A tyrosine on one of its helices is the landmark of this site on the DUF6318 domain-containing protein from Cellulomonas. Our 69-residue minibinder starts with its N-terminal loop draped over that ring, while two of its helices rest against the target's nearby strands.

Target sequence: MDVTVKPERPAALDEPPSVEGAVAVAKYFLALYPYAFATGDLEPWDALGHPKCLYCANVRTEVQDQLAQGLHDVGGEAVVQSASGAEVSPGAFYKVDIDLTQSASRSVNAAGETVEEYPGPHAFHFDIAAVWEEGRWAIREATPTRAPGS

Starting binder: PKDFFKASRFDSEDQKILKKIFKILGPAPKDFFTDELKRKLEKIPSGGNPNAEEFFEDMIELFLEAVKE

Structure prediction before any mutation:
């Protein structure tokens, strides 16, 4: 998959909240990660991230720091292995659990030279809190854990 | 990009707190809601990240509304 192609907005963003919608939105959020590092385009990331989301803010800062250095990433595609969701507060708060694998990547400068390499693949488990507030989805918080060897 | 975990560790104490919060909320939040969750909230370090505490409080509030029915 080409991480420079903007992930397609899931239909769930324009639908009433549901468990299936929360899962689709969480998957979309995680697909935006490699896209943001590859392109510097934080617009969809920031549009989906809740203002109080620490993970969202930390990733935004990392992308902005990379852009300020004239760098962008190549690789780092995320492949979802499994996903499930639950309603914690109906219509308002959803817990999404996602297992995924992230491919190796590297940061490159304007001349195309590799500045840093990030090995892979790595497997992760995400705990994600997705909320429906004032007619829209937001990622309230996301916490990755490295999965035991795969 | 950096792996998902390394990008999330801007403050390792925040990540520890957030993992504890998700662990508390995940398995059976309404079984622990009254005294157990309040007690666990009181154990979050006073020097902990205010945003992590705010997330915990927001999630408790949402859970309280869900169990009122």
């Amino acid at each position: 998959m080409d991480v420079t192609v903007k992930p397609e907005r899931p239909a769930a963003l324009d639908e009433p909240p549901s468990v299936e919608g929360a899962v689709a939105v969480a998957k979309y959020f995680l697909a935006l990660y490699p896209y943001a590092f590859a392109t510097g385009d934080l617009e969809p990331w920031d549009a989906l991230g809740h203002p109080k989301c620490l993970y969202c803010a930390n990733v935004r800062t990392e992308v902005q720091d990379q852009l300020a250095q004239g760098l962008h990433d190549v690789g780092g595609e995320a492949v979802v292995q499994s996903a499930s969701g639950a309603e914690v507060s109906p219509g308002a708060f959803y817990k999404v659990d996602i297992d995924l694998t992230q491919s190796a990547s590297r940061s490159v400068n304007a001349a195309g030279e590799t500045v840093e390499e990030y090995p892979g693949p790595h497997a992760f488990h995400f705990d994600i809190a997705a909320v429906w507030e004032e007619g829209r989805w937001a990622i309230r918080e996301a916490t990755p854990t490295r999965a035991p060897g795969s | 990009p950096k792996d998902f975990f390394k990008a999330s560790r801007f403050d390792s104490e925040d990540q520890k707190i957030l993992k504890k919060i998700f662990k508390i909320l995940g398995p059976a939040p309404k079984d622990f809601f009254t005294d157990e969750l309040k007690r666990k909230l009181e154990k979050i370090p006073s020097g902990g990240n205010p945003n992590a505490e705010e997330f915990f409080e927001d999630m408790i509030e949402l859970f309280l509304e869900a169990v009122k029915e």

Every structure and effect described here is a computed prediction, not a measurement. The landmark is the target's Y33. Each design adds a few mutations to the running best, initially the starting binder, and is compared with it.

## Design 1: Two aspartates

D3P / A52I / F55T / D58N, written in full as D3->P / A52->I / F55->T / D58->N, comes out behind in the prediction. The binder's D3 forms a salt bridge with the target's R146, and its D58 pairs with the target's K52 and R140. Proline and asparagine give up those charges, while threonine removes the ring lying against the target's A129, R140 and E141. The variant has no reliable pose, so these are only plausible causes.

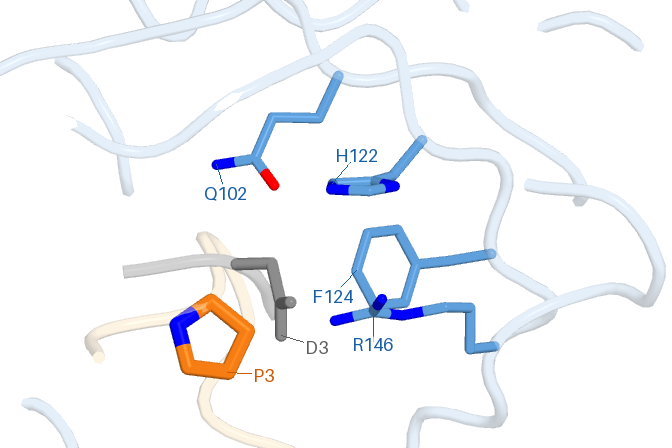
D3->P near the target's Q102, F124 and R146, with the old side chain gray, the new one orange and target residues blue. Dashes in these pictures mark polar contacts in a single prediction; some don't hold up in repeat predictions, and the text doesn't count them.

## Design 2: The first residue and helix 3

P1->D / F10->L / E54->K / F55->I is predicted to bind more weakly. The binder's P1 sits against the target's Y33, F37 and D73, where an aspartate could meet a like charge. In helix 3, a lysine at 54 could turn the salt bridge with the target's K52 into repulsion. The new contacts are too uncertain to check either idea.

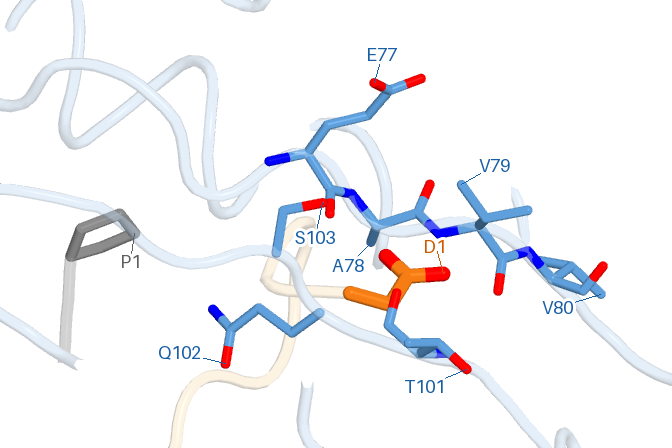
P1->D, laid onto the earlier pose, with the target's A78, V79 and Q102.

## Design 3: Tyrosines in a loop and a helix

F5->Y / F10->L / N49->T / N51->Y scores about level with the running best, in a shifted pose. The binder's Y5 keeps the target's F124 and R146 but lets go of P144, and its L10 only grazes the target's T143. Its Y51 gains a hydrogen bond to the target's N58, while its F22 and F55 slip off the target's A129. Gains and losses seem to cancel, and the starting binder stays.

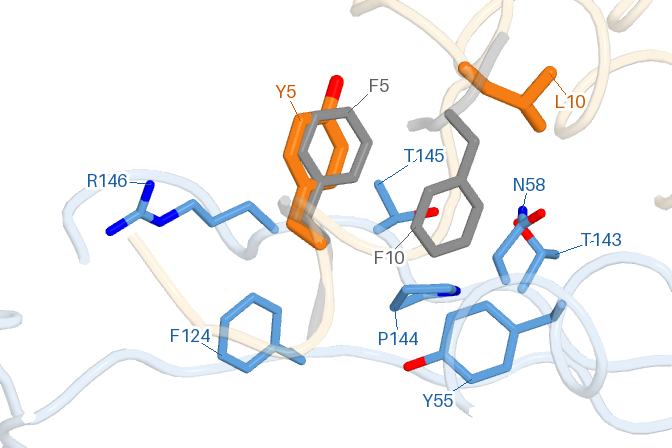
F5->Y and F10->L with the target's N58, F124, T143 and R146.

## Design 4: Along helix 1

K19->R / F22->Y / E53->K scores below the running best. The binder's K19 touches the target's T143, and its F22 lies across the strands carrying K95, D127, A129 and E141. Both substitutions are conservative, and the binder's E53 has no lasting contact to lose. With no dependable pose, the contacts don't explain this result.

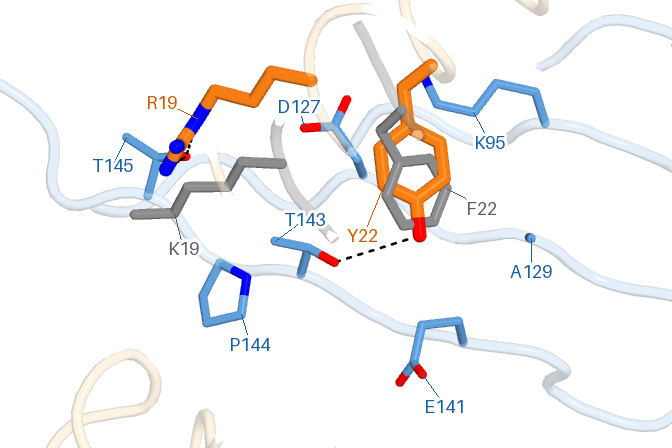
F22->Y and K19->R beside the target's K95, D127, E141 and T143.

## Design 5: Two phenylalanines

With F4->M / F22->Q / E54->D, the binder is expected to bind more weakly. Its F4 nestles among the target's Y33, A78, L100, F124 and F126, a largely aromatic pocket suited to a flat, nonpolar ring. Flexible methionine may fill it less well, and glutamine removes another ring at 22. The complex is too uncertain to separate the effects.

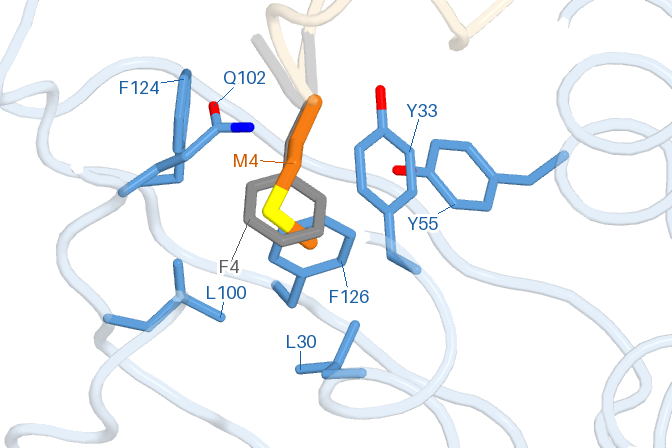
F4->M among the target's Y33, L100, F124 and F126.

## Design 6: Longer acids and a histidine

D3->E / F4->H / D58->E comes out behind in the prediction. The glutamates keep their charge but reach farther, which could misalign the salt bridges to the target's R146, K52 and R140. Histidine offers the pocket a smaller, more polar ring. No trustworthy structure emerges to show which matters.

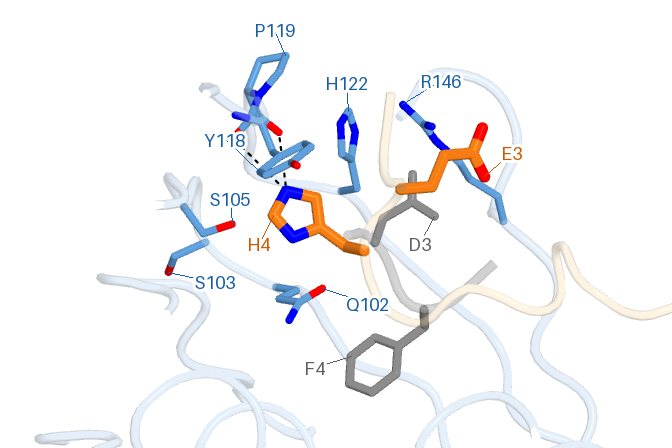
F4->H and D3->E with the target's Q102, Y118, H122 and R146.

## Design 7: Similar side chains

F22->L / E54->D / L62->M makes little difference to the prediction, and the running best stands. Position 22 stays nonpolar against the target's strands, 54 stays acidic for the target's K52, and 62 stays greasy for its F93. That may explain the tie, though an uncertain pose leaves open whether those contacts survive.

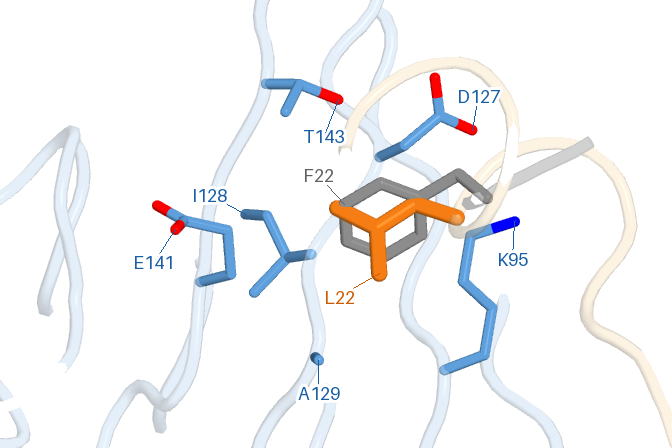
F22->L against the target's K95, D127, A129 and E141.

## Design 8: Basic side chains

K2->R / S8->A / M59->K is predicted to bind more weakly. Arginine could preserve the salt bridge from the binder's K2 to the target's E62, while alanine trims a side chain touching the target's Y55 and P144. Lysine at 59 brings a charge where methionine meets the target's nonpolar F93. That is a possible culprit, but the variant cannot be placed reliably.

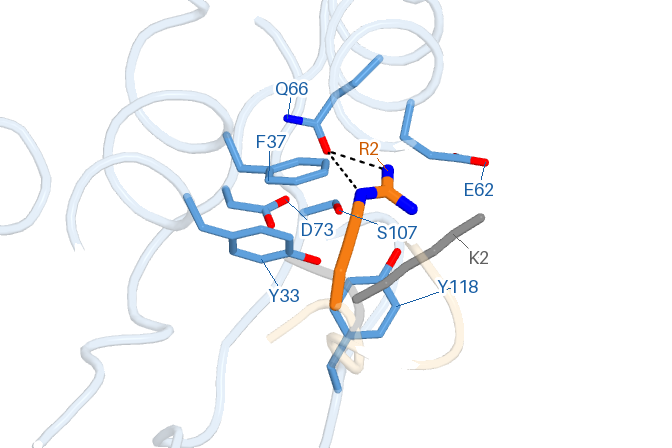
K2->R near the target's Y33, E62, Q66 and Y118.

## Design 9: Loop positions

D3->P / F10->M / N49->F scores below the running best, again without a clear pose. The binder's F10 touches the target's N58, and its N49 merely brushes the target's L54. As in design 1, proline removes the charge facing the target's R146 and stiffens a backbone that hydrogen-bonds to Y33. The repeat is suggestive, although other mutations accompany it both times.

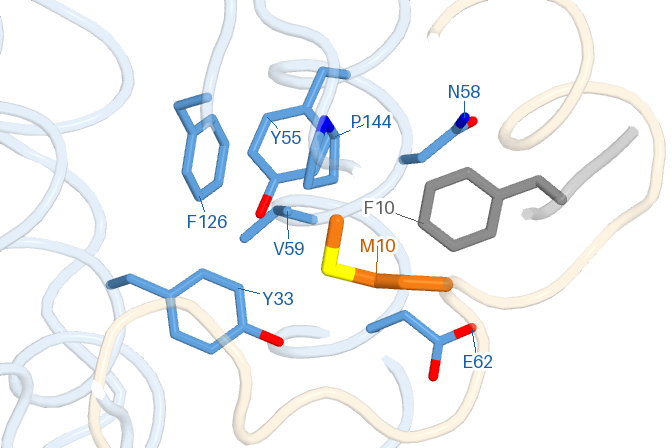
F10->M, laid onto the earlier pose, with the target's Y55, N58 and V59.

## Design 10: One glycine in, one out

A7->G / K19->R / F22->Y / G26->I comes out far ahead in the prediction and becomes the running best. The binder's Y22 now lies against the target's V88, F93 and K95, away from D127 and E141. Its I26 adds a nonpolar contact with the target's V88, which glycine lacked, while its R19 has no steady partner.

In the loop, position 7 leaves the target's Y33, the binder's R9 gains a hydrogen bond to the target's N58, and its F10 reaches the target's E141. Glycine's flexibility may permit this rearrangement. Design 4 also had the mutations at 19 and 22, which points toward G7 or I26, but its E53->K clouds the comparison.

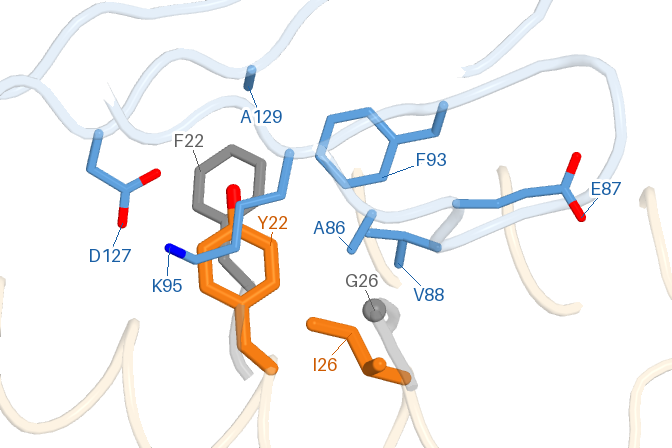
F22->Y and G26->I, with the old binder laid onto the new pose, beside the target's V88, F93 and K95.

## Design 11: A charge reversal at 9

F5->A / R9->E / I26->L / A66->L is predicted to bind far more weakly than the new running best. Alanine strips away the ring lying on the target's F124, P144, T145 and R146. Glutamate cannot donate a hydrogen bond to the target's N58 as arginine can, and the leucines change the shapes facing its V88 and S89. Without a settled pose, the blame can't be divided.

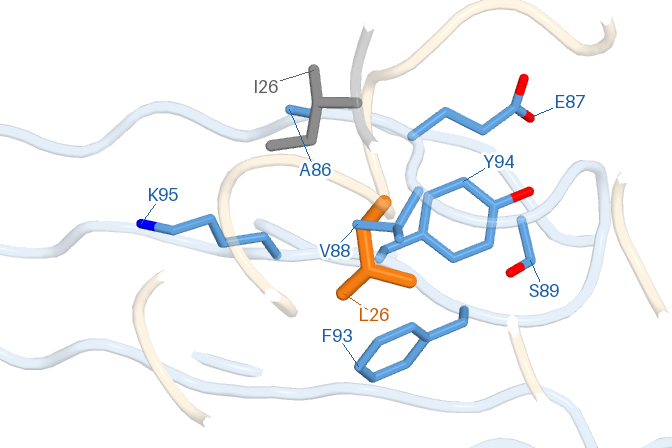
I26->L, laid onto the earlier pose, near the target's A86, V88 and F93.

## Design 12: Trading an acid and a ring

D3->Y / F5->D / D58->Q / M59->W scores far below the running best. The binder gives up the acids paired with the target's R146, K52 and R140, and an aspartate at 5 probably can't replace the ring's packing. Tryptophan may also crowd the target's F93, though the modelled complex is too doubtful to say.

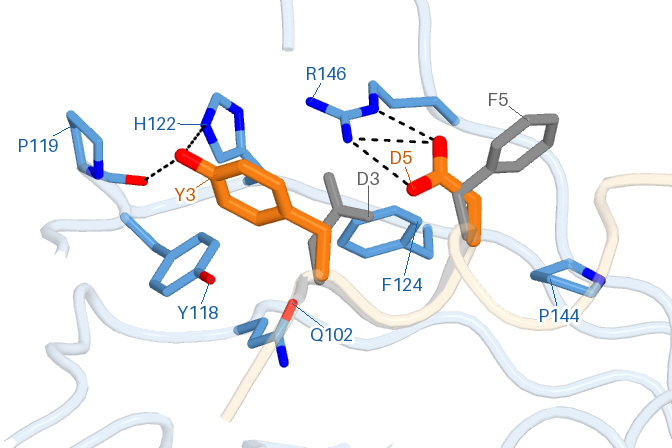
D3->Y and F5->D with the target's F124, P144 and R146.

## Design 13: Glutamine at 4

P1->A / F4->Q / R9->L comes out far behind in the prediction, with no convincing pose. The binder's P1 now hardly meets the target, so the others are likelier causes. Glutamine offers a polar amide to the target's pocket, where L30 now also touches the binder's F4. Leucine at 9 has no side-chain donor for the target's N58.

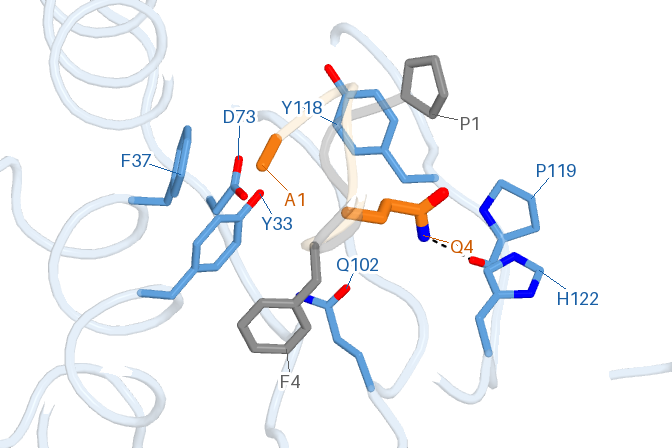
F4->Q and P1->A with the target's Y33, F37, Q102 and Y118.

## Design 14: Proline in helix 3

For F5->Q / K6->I / E54->L / F55->P, predicted binding is much weaker. The binder loses its ring at 5, a lysine beside the target's E62 and the acid paired with the target's K52. Proline also removes a ring touching the target's F93 and A129 and may kink helix 3. The pose is unresolved, and any of these could contribute.

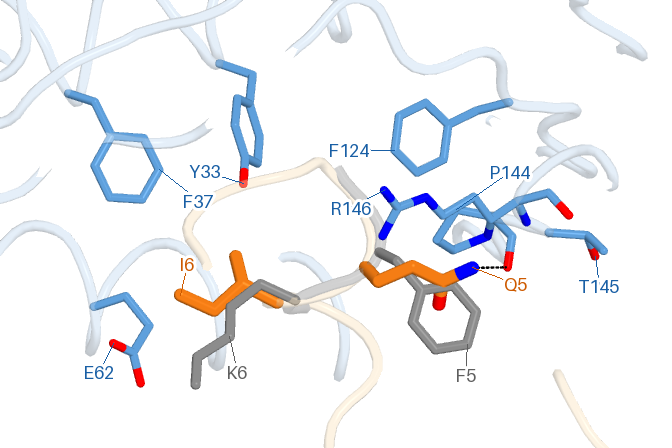
F5->Q and K6->I near the target's E62, F124, P144 and R146.

## Design 15: Moving a hydroxyl

K2->I / F4->Y / Y22->F / L25->R scores far below the running best. Isoleucine cannot make the hydrogen bonds from the binder's K2 side chain to the target's Q66 and Y118. Position 22 loses a hydroxyl, position 4 gains one that the pocket may not accommodate, and arginine replaces a leucine touching the target's V88. No firm pose is available to confirm these readings.

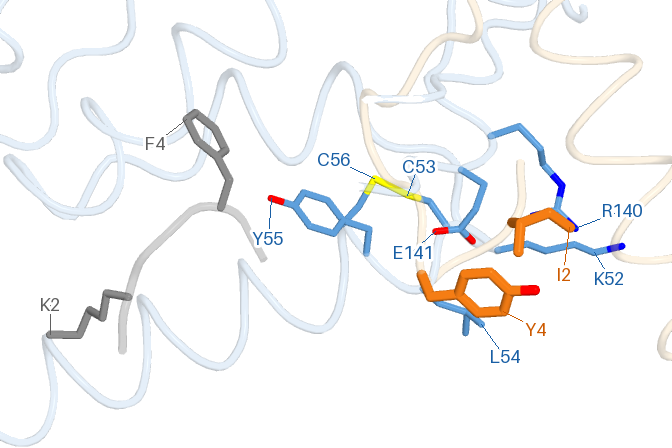
F4->Y and K2->I, laid onto the earlier pose, with the target's K52, L54, Y55 and R140.

## Design 16: Tryptophan at 22

S12->R / Y22->W / A66->T is predicted to bind more tightly and becomes the running best. The binder's W22 keeps the target's V88, F93 and K95 and extends to A129 and D127, hydrogen-bonding to the latter. Its T66 adds a hydrogen bond to the target's S89, while position 12 still makes no steady contact. The binder's L25 and I26 leave the target's V88, but its L18 gains the target's D127 and T143. The broader ring and new hydrogen bonds plausibly outweigh the losses, though no mutation is tested alone.

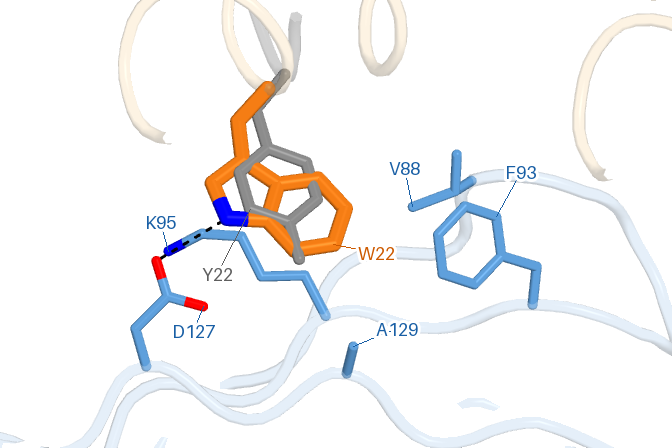
Y22->W with the target's V88, F93, K95, D127 and A129.

## What the target wants

Design 16 is the best overall, with a confidently modelled interface, and comes out far ahead of the start in the prediction. It carries A7->G / S12->R / K19->R / F22->W / G26->I / A66->T.

Final binder: PKDFFKGSRFDREDQKILRKIWKILIPAPKDFFTDELKRKLEKIPSGGNPNAEEFFEDMIELFLETVKE

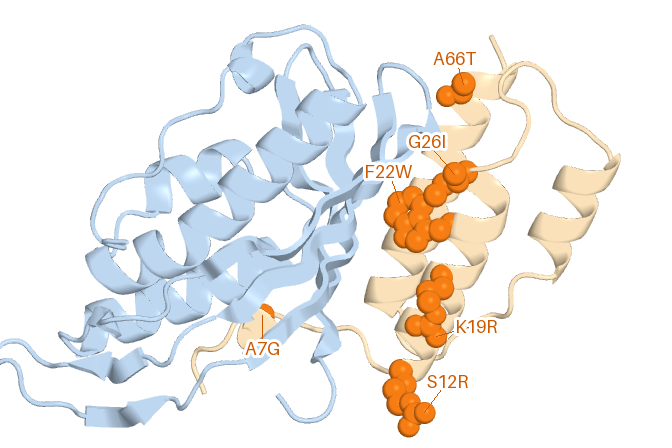
The final complex, with the target pale blue, the binder pale orange and side chains that differ from the start as orange spheres.

Because the mutations came in groups, the advice for any one position is an inference. In the binder's loop, the predictions favor phenylalanine at 4 for the pocket beside the target's Y33, an aromatic at 5 over its P144 and R146, and aspartate at 3 for R146. Lysine at 2 suits the target's Q66, while glycine at 7 and arginine at 9 suit its N58.

On the binder's helices, they favor tryptophan at 22, spanning the target's V88 to D127, with isoleucine at 26 against the target's A86 and K95. Helix 3 is best served by nonpolar residues at 55, 59 and 62 for the target's A129 and F93, acids at 54 and 58 for its K52 and R140, and threonine at 66 for its S89.

The predictions argue against replacing the binder's F4, dropping the rings at 5 or 55, removing the acids at 3, 54 or 58, and setting a charge against the target's F93.